Q: The target is a CheY-like two-component response regulator from Rhodospirillales.

Target sequence: MDKQTIDYSRYRILVVEDQPFVRRTIVQILGQIGFRDIAEADNGESAMFECIRVNPDLIVCDIDMKPVTGLQFLAHLRASTEAANPRAPVVFLTNHTESEIVKQAMALGVNGFVVKPPSFAALKERMDRLLGGR

Starting minibinder sequence: SPEEIKKKRSNAVLKFLKIIRKEYPKNGKLFDKFARYLEKLFEIAKSGDEEKFEKQVEKLYKALSKDNPKLGELALEILQ

Here is the predicted structure of the unmutated complex.
Amino acid sequence: MDKQTIDYSRYRILVVEDQPFVRRTIVQILGQIGFRDIAEADNGESAMFECIRVNPDLIVCDIDMKPVTGLQFLAHLRASTEAANPRAPVVFLTNHTESEIVKQAMALGVNGFVVKPPSFAALKERMDRLLGGR
Amino acid sequence: SPEEIKKKRSNAVLKFLKIIRKEYPKNGKLFDKFARYLEKLFEIAKSGDEEKFEKQVEKLYKALSKDNPKLGELALEILQ
Repeated sequence: MDKQTIDYSRYRILVVEDQPFVRRTIVQILGQIGFRDIAEADNGESAMFECIRVNPDLIVCDIDMKPVTGLQFLAHLRASTEAANPRAPVVFLTNHTESEIVKQAMALGVNGFVVKPPSFAALKERMDRLLGGR
Repeated sequence: SPEEIKKKRSNAVLKFLKIIRKEYPKNGKLFDKFARYLEKLFEIAKSGDEEKFEKQVEKLYKALSKDNPKLGELALEILQ
């Protein structure tokens, strides 16, 4: 019975977060997990640019960004004809544990949530779930 | 409207970025160069500064045309 080890270094991940310190912290945690190809965006519009530029395998996105929210970004991505992988897995960072926002995110096809502030354990668990069997 | 123009230009930049991604190897020097031109265009499109956008398109056109004249012409077609 063999355990599969995930090689995080082969995956491209995009981090979308408007606060520079928070964004840097998330990138550091992802690097500690083993990701090496980490792109960054500081708002929903620039995140769409980065999705096309780097074609990420996974996206970690703050839901509460302005002026383009994480929900608006997810909607744009899922409807995009320019992105090579408009169905790329998206994990929202959120303070919201239950609400209409969660229902909207699920309807748009979000792939998971991590409660802010994200920990190494919470991010790793979510990344492993999304990457397991890939 | 001004907001429709910003959206139209932003979308045009995204469309051309898709083309550049397909034409050049990812992480190559030429891809990085042209992606930086497009990133600047994207920010200018969001600002709504039409004159600055057109001037930046001209710079991209000249840089692209040195490498690939057809892509230079396509940049004008899509971005102007």

A: All structures and outcomes here are computed predictions, not measurements.

Q: How does the binder fare with R21Y/A35L?

A: Predicted binding is far weaker, and the starting design remains the incumbent. In that design, R21 on helix 1 hydrogen-bonds to the backbone of target I52, while A35 on helix 2 rests against target R53. The mutant cannot be placed reliably on the target. Tyrosine may fail to replace arginine's hydrogen bond, or leucine may crowd a spot suited to alanine, but this pair does not separate the possibilities.

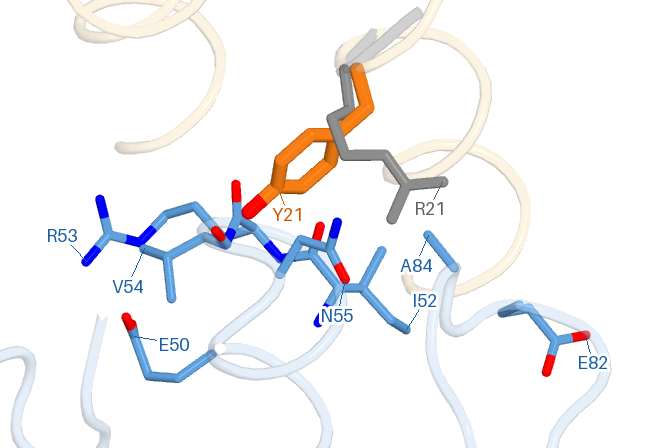
R21Y is laid onto the earlier design's pose, with the old side chain gray, the new one orange, and target residues including I52, R53 and E82 blue. The close-ups each come from a single predicted structure, whose polar contacts are dashed; a bond that most other predictions lack is treated as absent in the text.

Q: What about E43D, on helix 2?

A: Predicted binding is essentially unchanged, so the incumbent stays. Aspartate keeps the negative charge on a shorter side chain, and neither residue makes a lasting contact with the target, which probably explains the indifference.

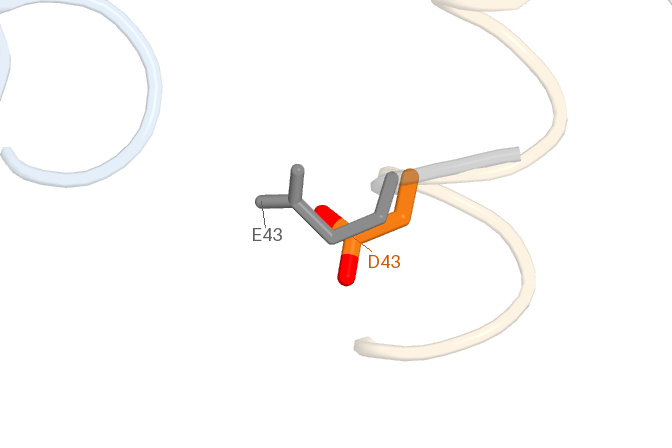
E43D is shown with no target residue near enough to draw.

Q: What happens with R21K/K46F?

A: This design is predicted to bind far worse and is dropped. In the incumbent, R21 bonds to the target backbone, and K46 on helix 2 lies against target E45 and forms a salt bridge with it. The mutant has no dependable bound arrangement. Lysine keeps arginine's charge but lacks its reach and its broad hydrogen-bonding head, while phenylalanine cannot form a salt bridge. Either mutation could be responsible.

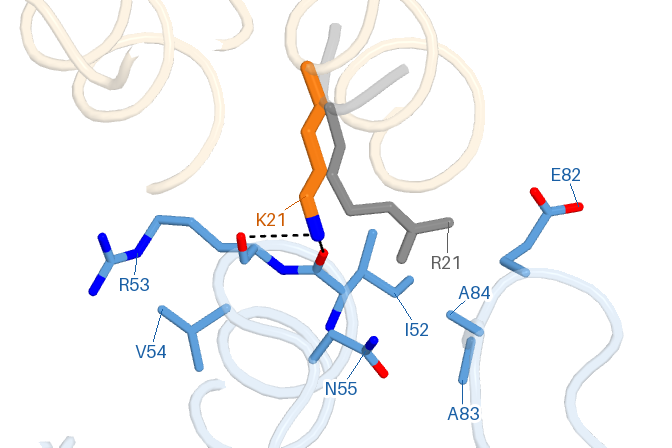
R21K is shown near target residues including I52, R53 and E82.

Q: And K15A, on helix 1?

A: It is predicted to bind about as well as the incumbent and is not adopted. Lysine and alanine both only graze target E82, so the long charged side chain seems to contribute little here.

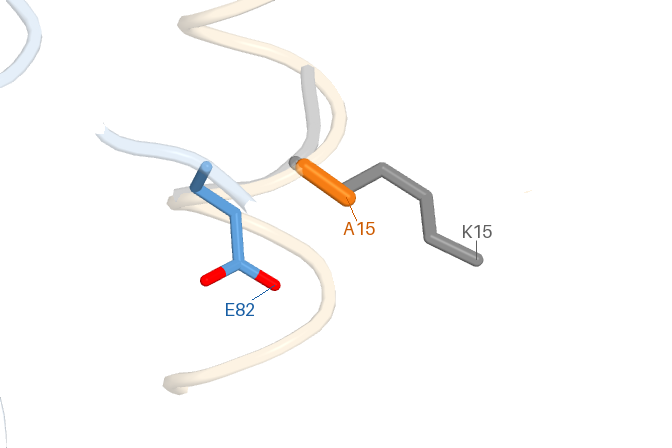
K15A is shown with target E82.

Q: What does K46F do by itself?

A: Predicted binding is weaker, and the starting design holds. The phenylalanine still lies against target E45, but the salt bridge is gone, which is the likely cost. The setback is smaller than with R21K/K46F, suggesting that R21K does harm of its own and that positive charge alone is not enough at binder position 21.

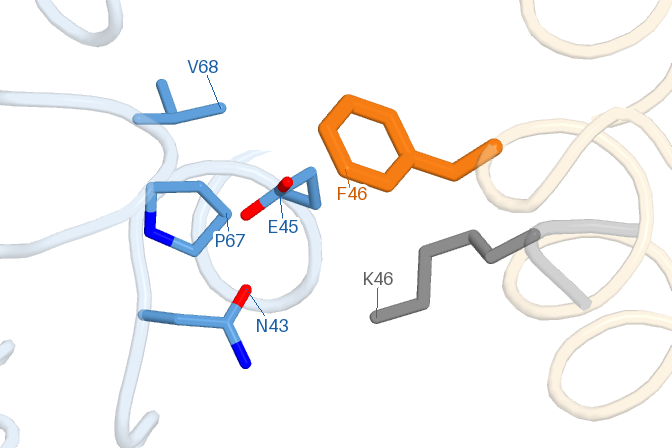
K46F is shown with target N43, E45, P67 and V68.

Q: How does E39K/K46F compare?

A: It is predicted to bind better and becomes the incumbent, carrying both mutations forward. Binder E39, on helix 2, touches target F49 but puts a negative charge near target E50. Lysine keeps the F49 contact and replaces that repulsion with a salt bridge. Binder F46 again rests on target E45 without a charge pair. Since K46F alone is unfavorable, the gain points to E39K, with the phenylalanine probably just a passenger.

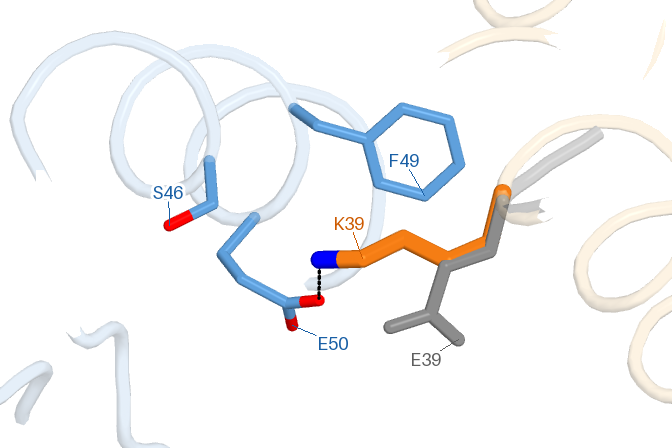
E39K is shown with target S46, F49 and E50.

Q: On that background, what comes of V13A/L14F?

A: Predicted binding is much weaker, so neither mutation is kept. On the incumbent's helix 1, V13 only brushes target F49, whereas L14 nestles against target F49 and I52. No trustworthy complex emerges for the mutant. A rigid, larger ring may not fit where leucine does, though trimming valine could also disturb the binder's own packing.

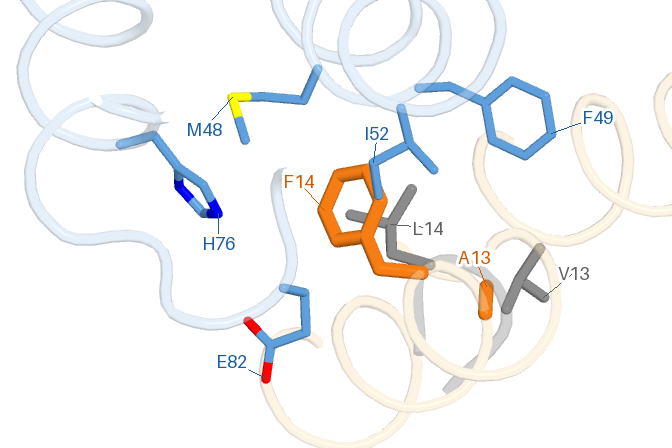
V13A/L14F is shown with target M48, F49, I52, H76 and E82.

Q: What about K39R?

A: There is little change in predicted binding, and lysine stays. Arginine preserves both the contact with target F49 and the salt bridge to target E50, but it also comes near the positive target R53. Either basic residue appears to serve, and that nearby like charge may cancel anything extra arginine offers.

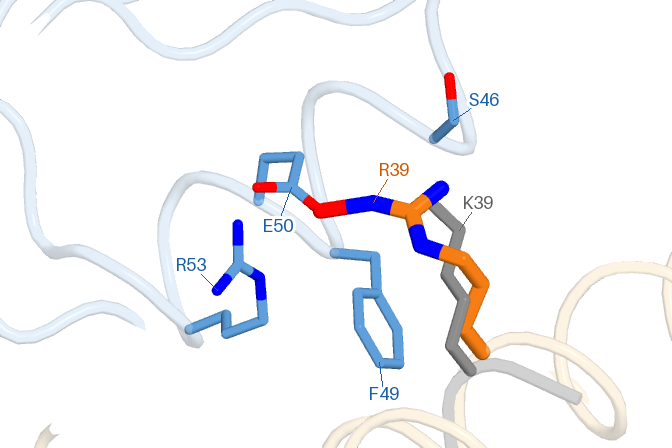
K39R is shown with target S46, F49, E50 and R53.

Q: How does F42W, on helix 2, turn out?

A: The design is predicted to bind worse and is set aside. Binder F42 sits against target E45 and F49. Tryptophan keeps those contacts and adds a hydrogen bond to the E45 backbone, so the contacts alone do not explain the loss. Its bulkier double ring may be awkward to accommodate.

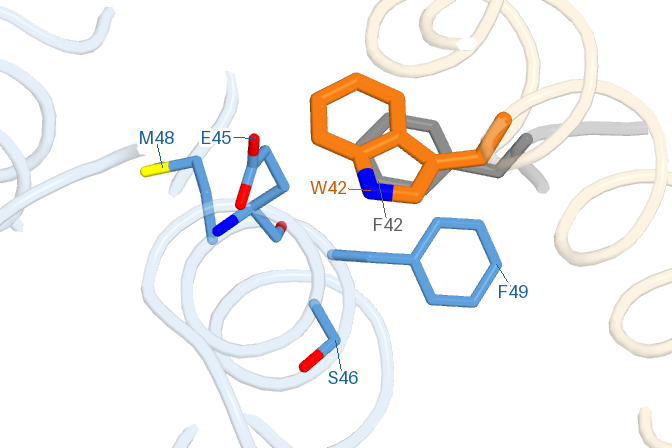
F42W is shown with target E45, S46, M48 and F49.

Q: And L14K?

A: Predicted binding is far weaker, leaving the incumbent in place. Leucine covers the hydrophobic target residues F49 and I52, and with lysine there the binder finds no convincing position. Burying a charge against these side chains would mean shedding water with little in return, a plausible reason for the loss.

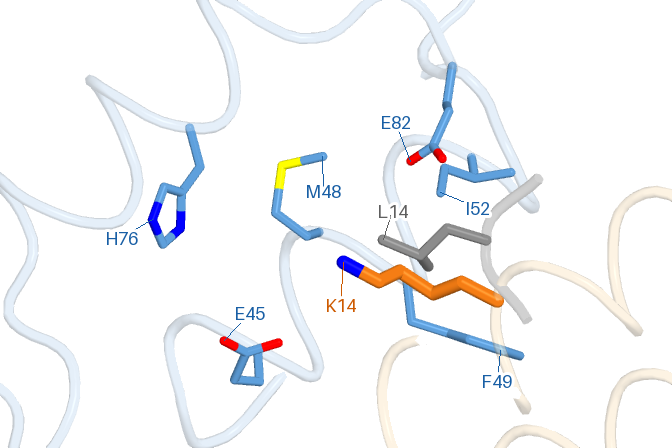
L14K is shown among target residues including M48, F49 and I52.

Q: What is the effect of R21E?

A: It is predicted to bind far worse and is rejected. Arginine donates a hydrogen bond to the backbone of target I52, which a negatively charged glutamate side chain cannot do, and the mutant's placement is too uncertain to give contacts. This single mutation shows that binder position 21 matters in its own right. Alongside the designs containing tyrosine or lysine there, it suggests a need for arginine's particular reach and donor geometry.

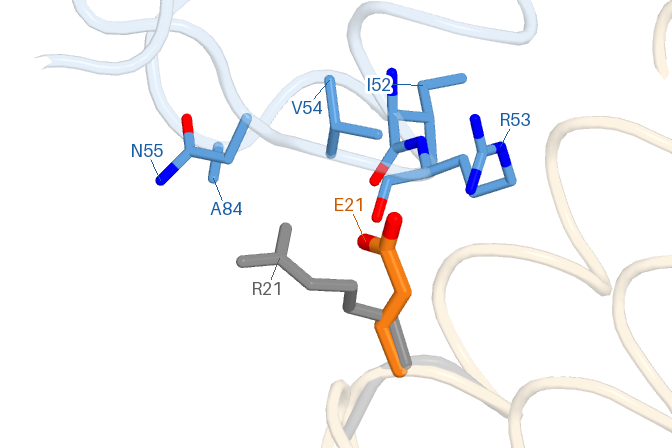
R21E is laid onto the earlier design's pose, beside target I52, R53, V54, N55 and A84.

Q: Where does K39Q leave things?

A: Predicted binding is weaker, so the incumbent keeps K39. Glutamine still leans on target F49 but, being neutral, forms no salt bridge with target E50. With lysine and arginine performing alike, this suggests that the positive charge is useful in itself, beyond removing the original glutamate's repulsion.

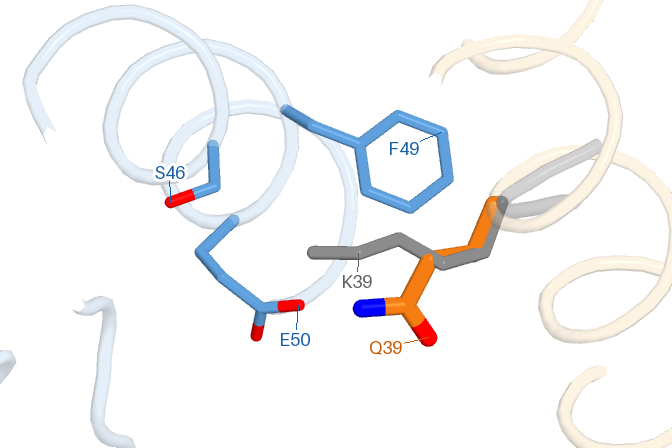
K39Q is shown with target S46, F49 and E50.

Q: What happens with K15L/L17P, both on helix 1?

A: This pair is predicted to bind much worse and is not carried forward. Binder K15 hardly meets target E82, but L17 fits against target F49, I52 and R53. The mutant yields no reliable complex. Proline is the likelier culprit, because it removes leucine's packing surface and tends to break helices, and position 15 has already tolerated alanine. Still, neither mutation is seen alone.

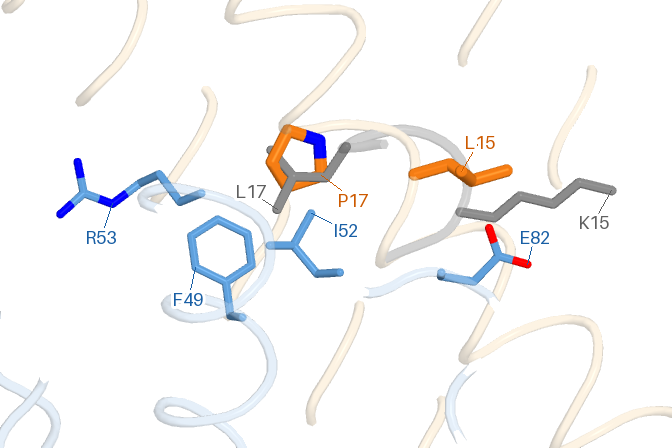
K15L/L17P is shown with target F49, I52, R53 and E82.

Q: How about F42Y?

A: Predicted binding is stronger, making this the new incumbent. Tyrosine retains phenylalanine's contacts with target E45 and F49 and adds a hydrogen bond to the E45 backbone. Tryptophan makes such a bond too, yet fares worse, so the benefit probably depends on adding a donor while keeping a ring that fits.

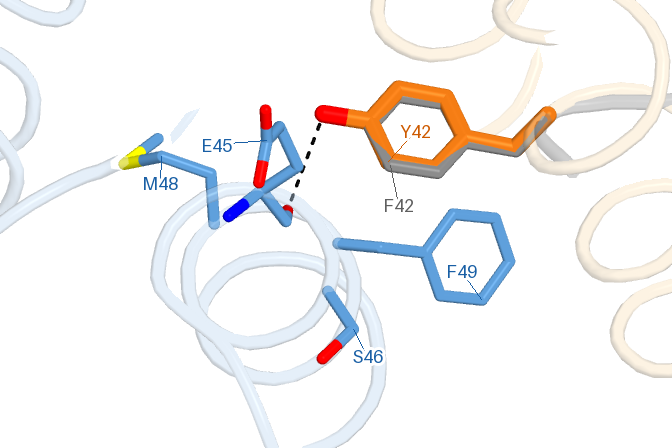
F42Y is shown with target E45, S46, M48 and F49.

Q: What does K18A, on helix 1, do?

A: The design is predicted to bind better and takes over as incumbent. Binder K18 hydrogen-bonds to the backbone of target T81 and lies against E82 in a target loop. Alanine keeps only the E82 contact, and binder R21 also loses some packing against target I52. These losses do not account for the gain. Alanine's preference for helices, or no longer having to pin down a flexible lysine, might contribute.

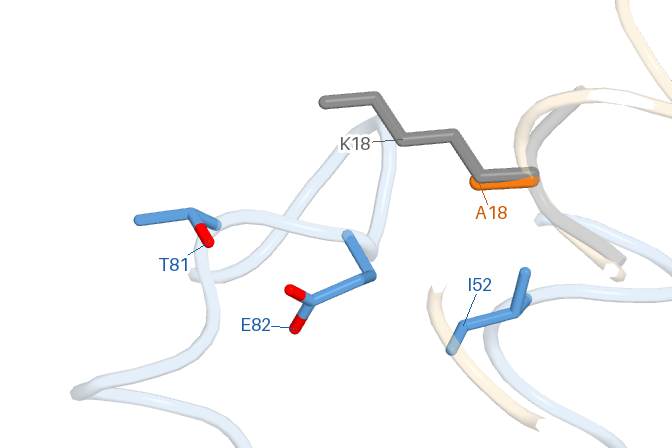
K18A is shown with target I52, T81 and E82.

Q: And Y42H?

A: Predicted binding stays about level, and tyrosine is retained. Histidine also sits against target E45 and F49, and it hydrogen-bonds to E45, where tyrosine's bond is specifically to the backbone. That fits the idea that a single aromatic ring with a polar group suits this position.

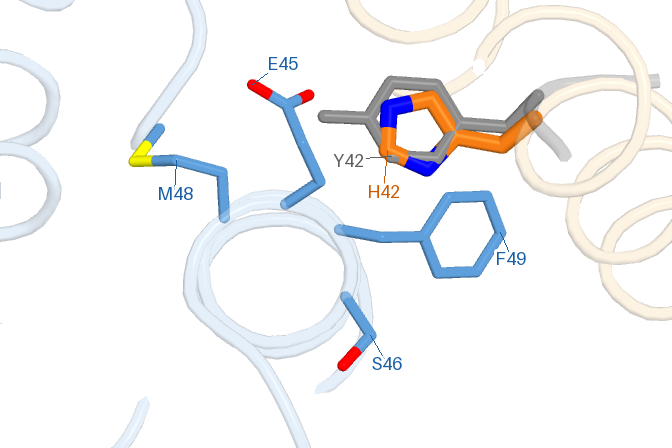
Y42H is shown with target E45, S46, M48 and F49.

Q: Which design comes out best overall?

A: The one carrying K18A/E39K/F42Y/K46F. It is predicted to bind far better than the starting design, and its interface is modelled with confidence.

Final sequence: SPEEIKKKRSNAVLKFLAIIRKEYPKNGKLFDKFARYLKKLYEIAFSGDEEKFEKQVEKLYKALSKDNPKLGELALEILQ

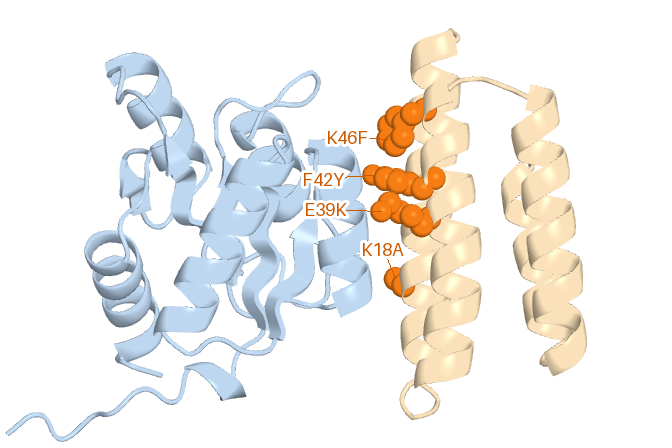
The whole final complex is shown with the target pale blue, the binder pale orange, and the side chains of K18A/E39K/F42Y/K46F as orange spheres.

Q: So what does this target want from a binder?

A: The predictions favor hydrophobic cover for the target helix bearing F49 and I52. Binder L14 and L17 meet both residues, with L14 also reaching target M48, and binder L38 adds to the packing on F49. Binder L17, F31 and A35 lie against target R53. The roles of F31 and L38 rest on modelled contacts alone, as neither is mutated.

Around that patch, the predictions favor well-matched polar groups. Binder position 21 does best with arginine, which in the final design hydrogen-bonds to the backbone of target I52 and E82. Position 39 suits lysine or arginine opposite target E50, and position 42 suits tyrosine or histidine, which pack on target F49 while hydrogen-bonding to E45. Alanine is preferred to lysine at binder position 18, while positions 15 and 43 tolerate the mild substitutions made singly there. Binder F46 is not a demonstrated asset, since lysine, with its salt bridge to target E45, does better in the direct comparison.

The predictions argue against lysine at binder position 14, replacing R21, an acidic or neutral residue at 39, and tryptophan at 42. Proline at 17 and larger side chains at 14 or 35 are also suspect, though that evidence comes only from paired mutations.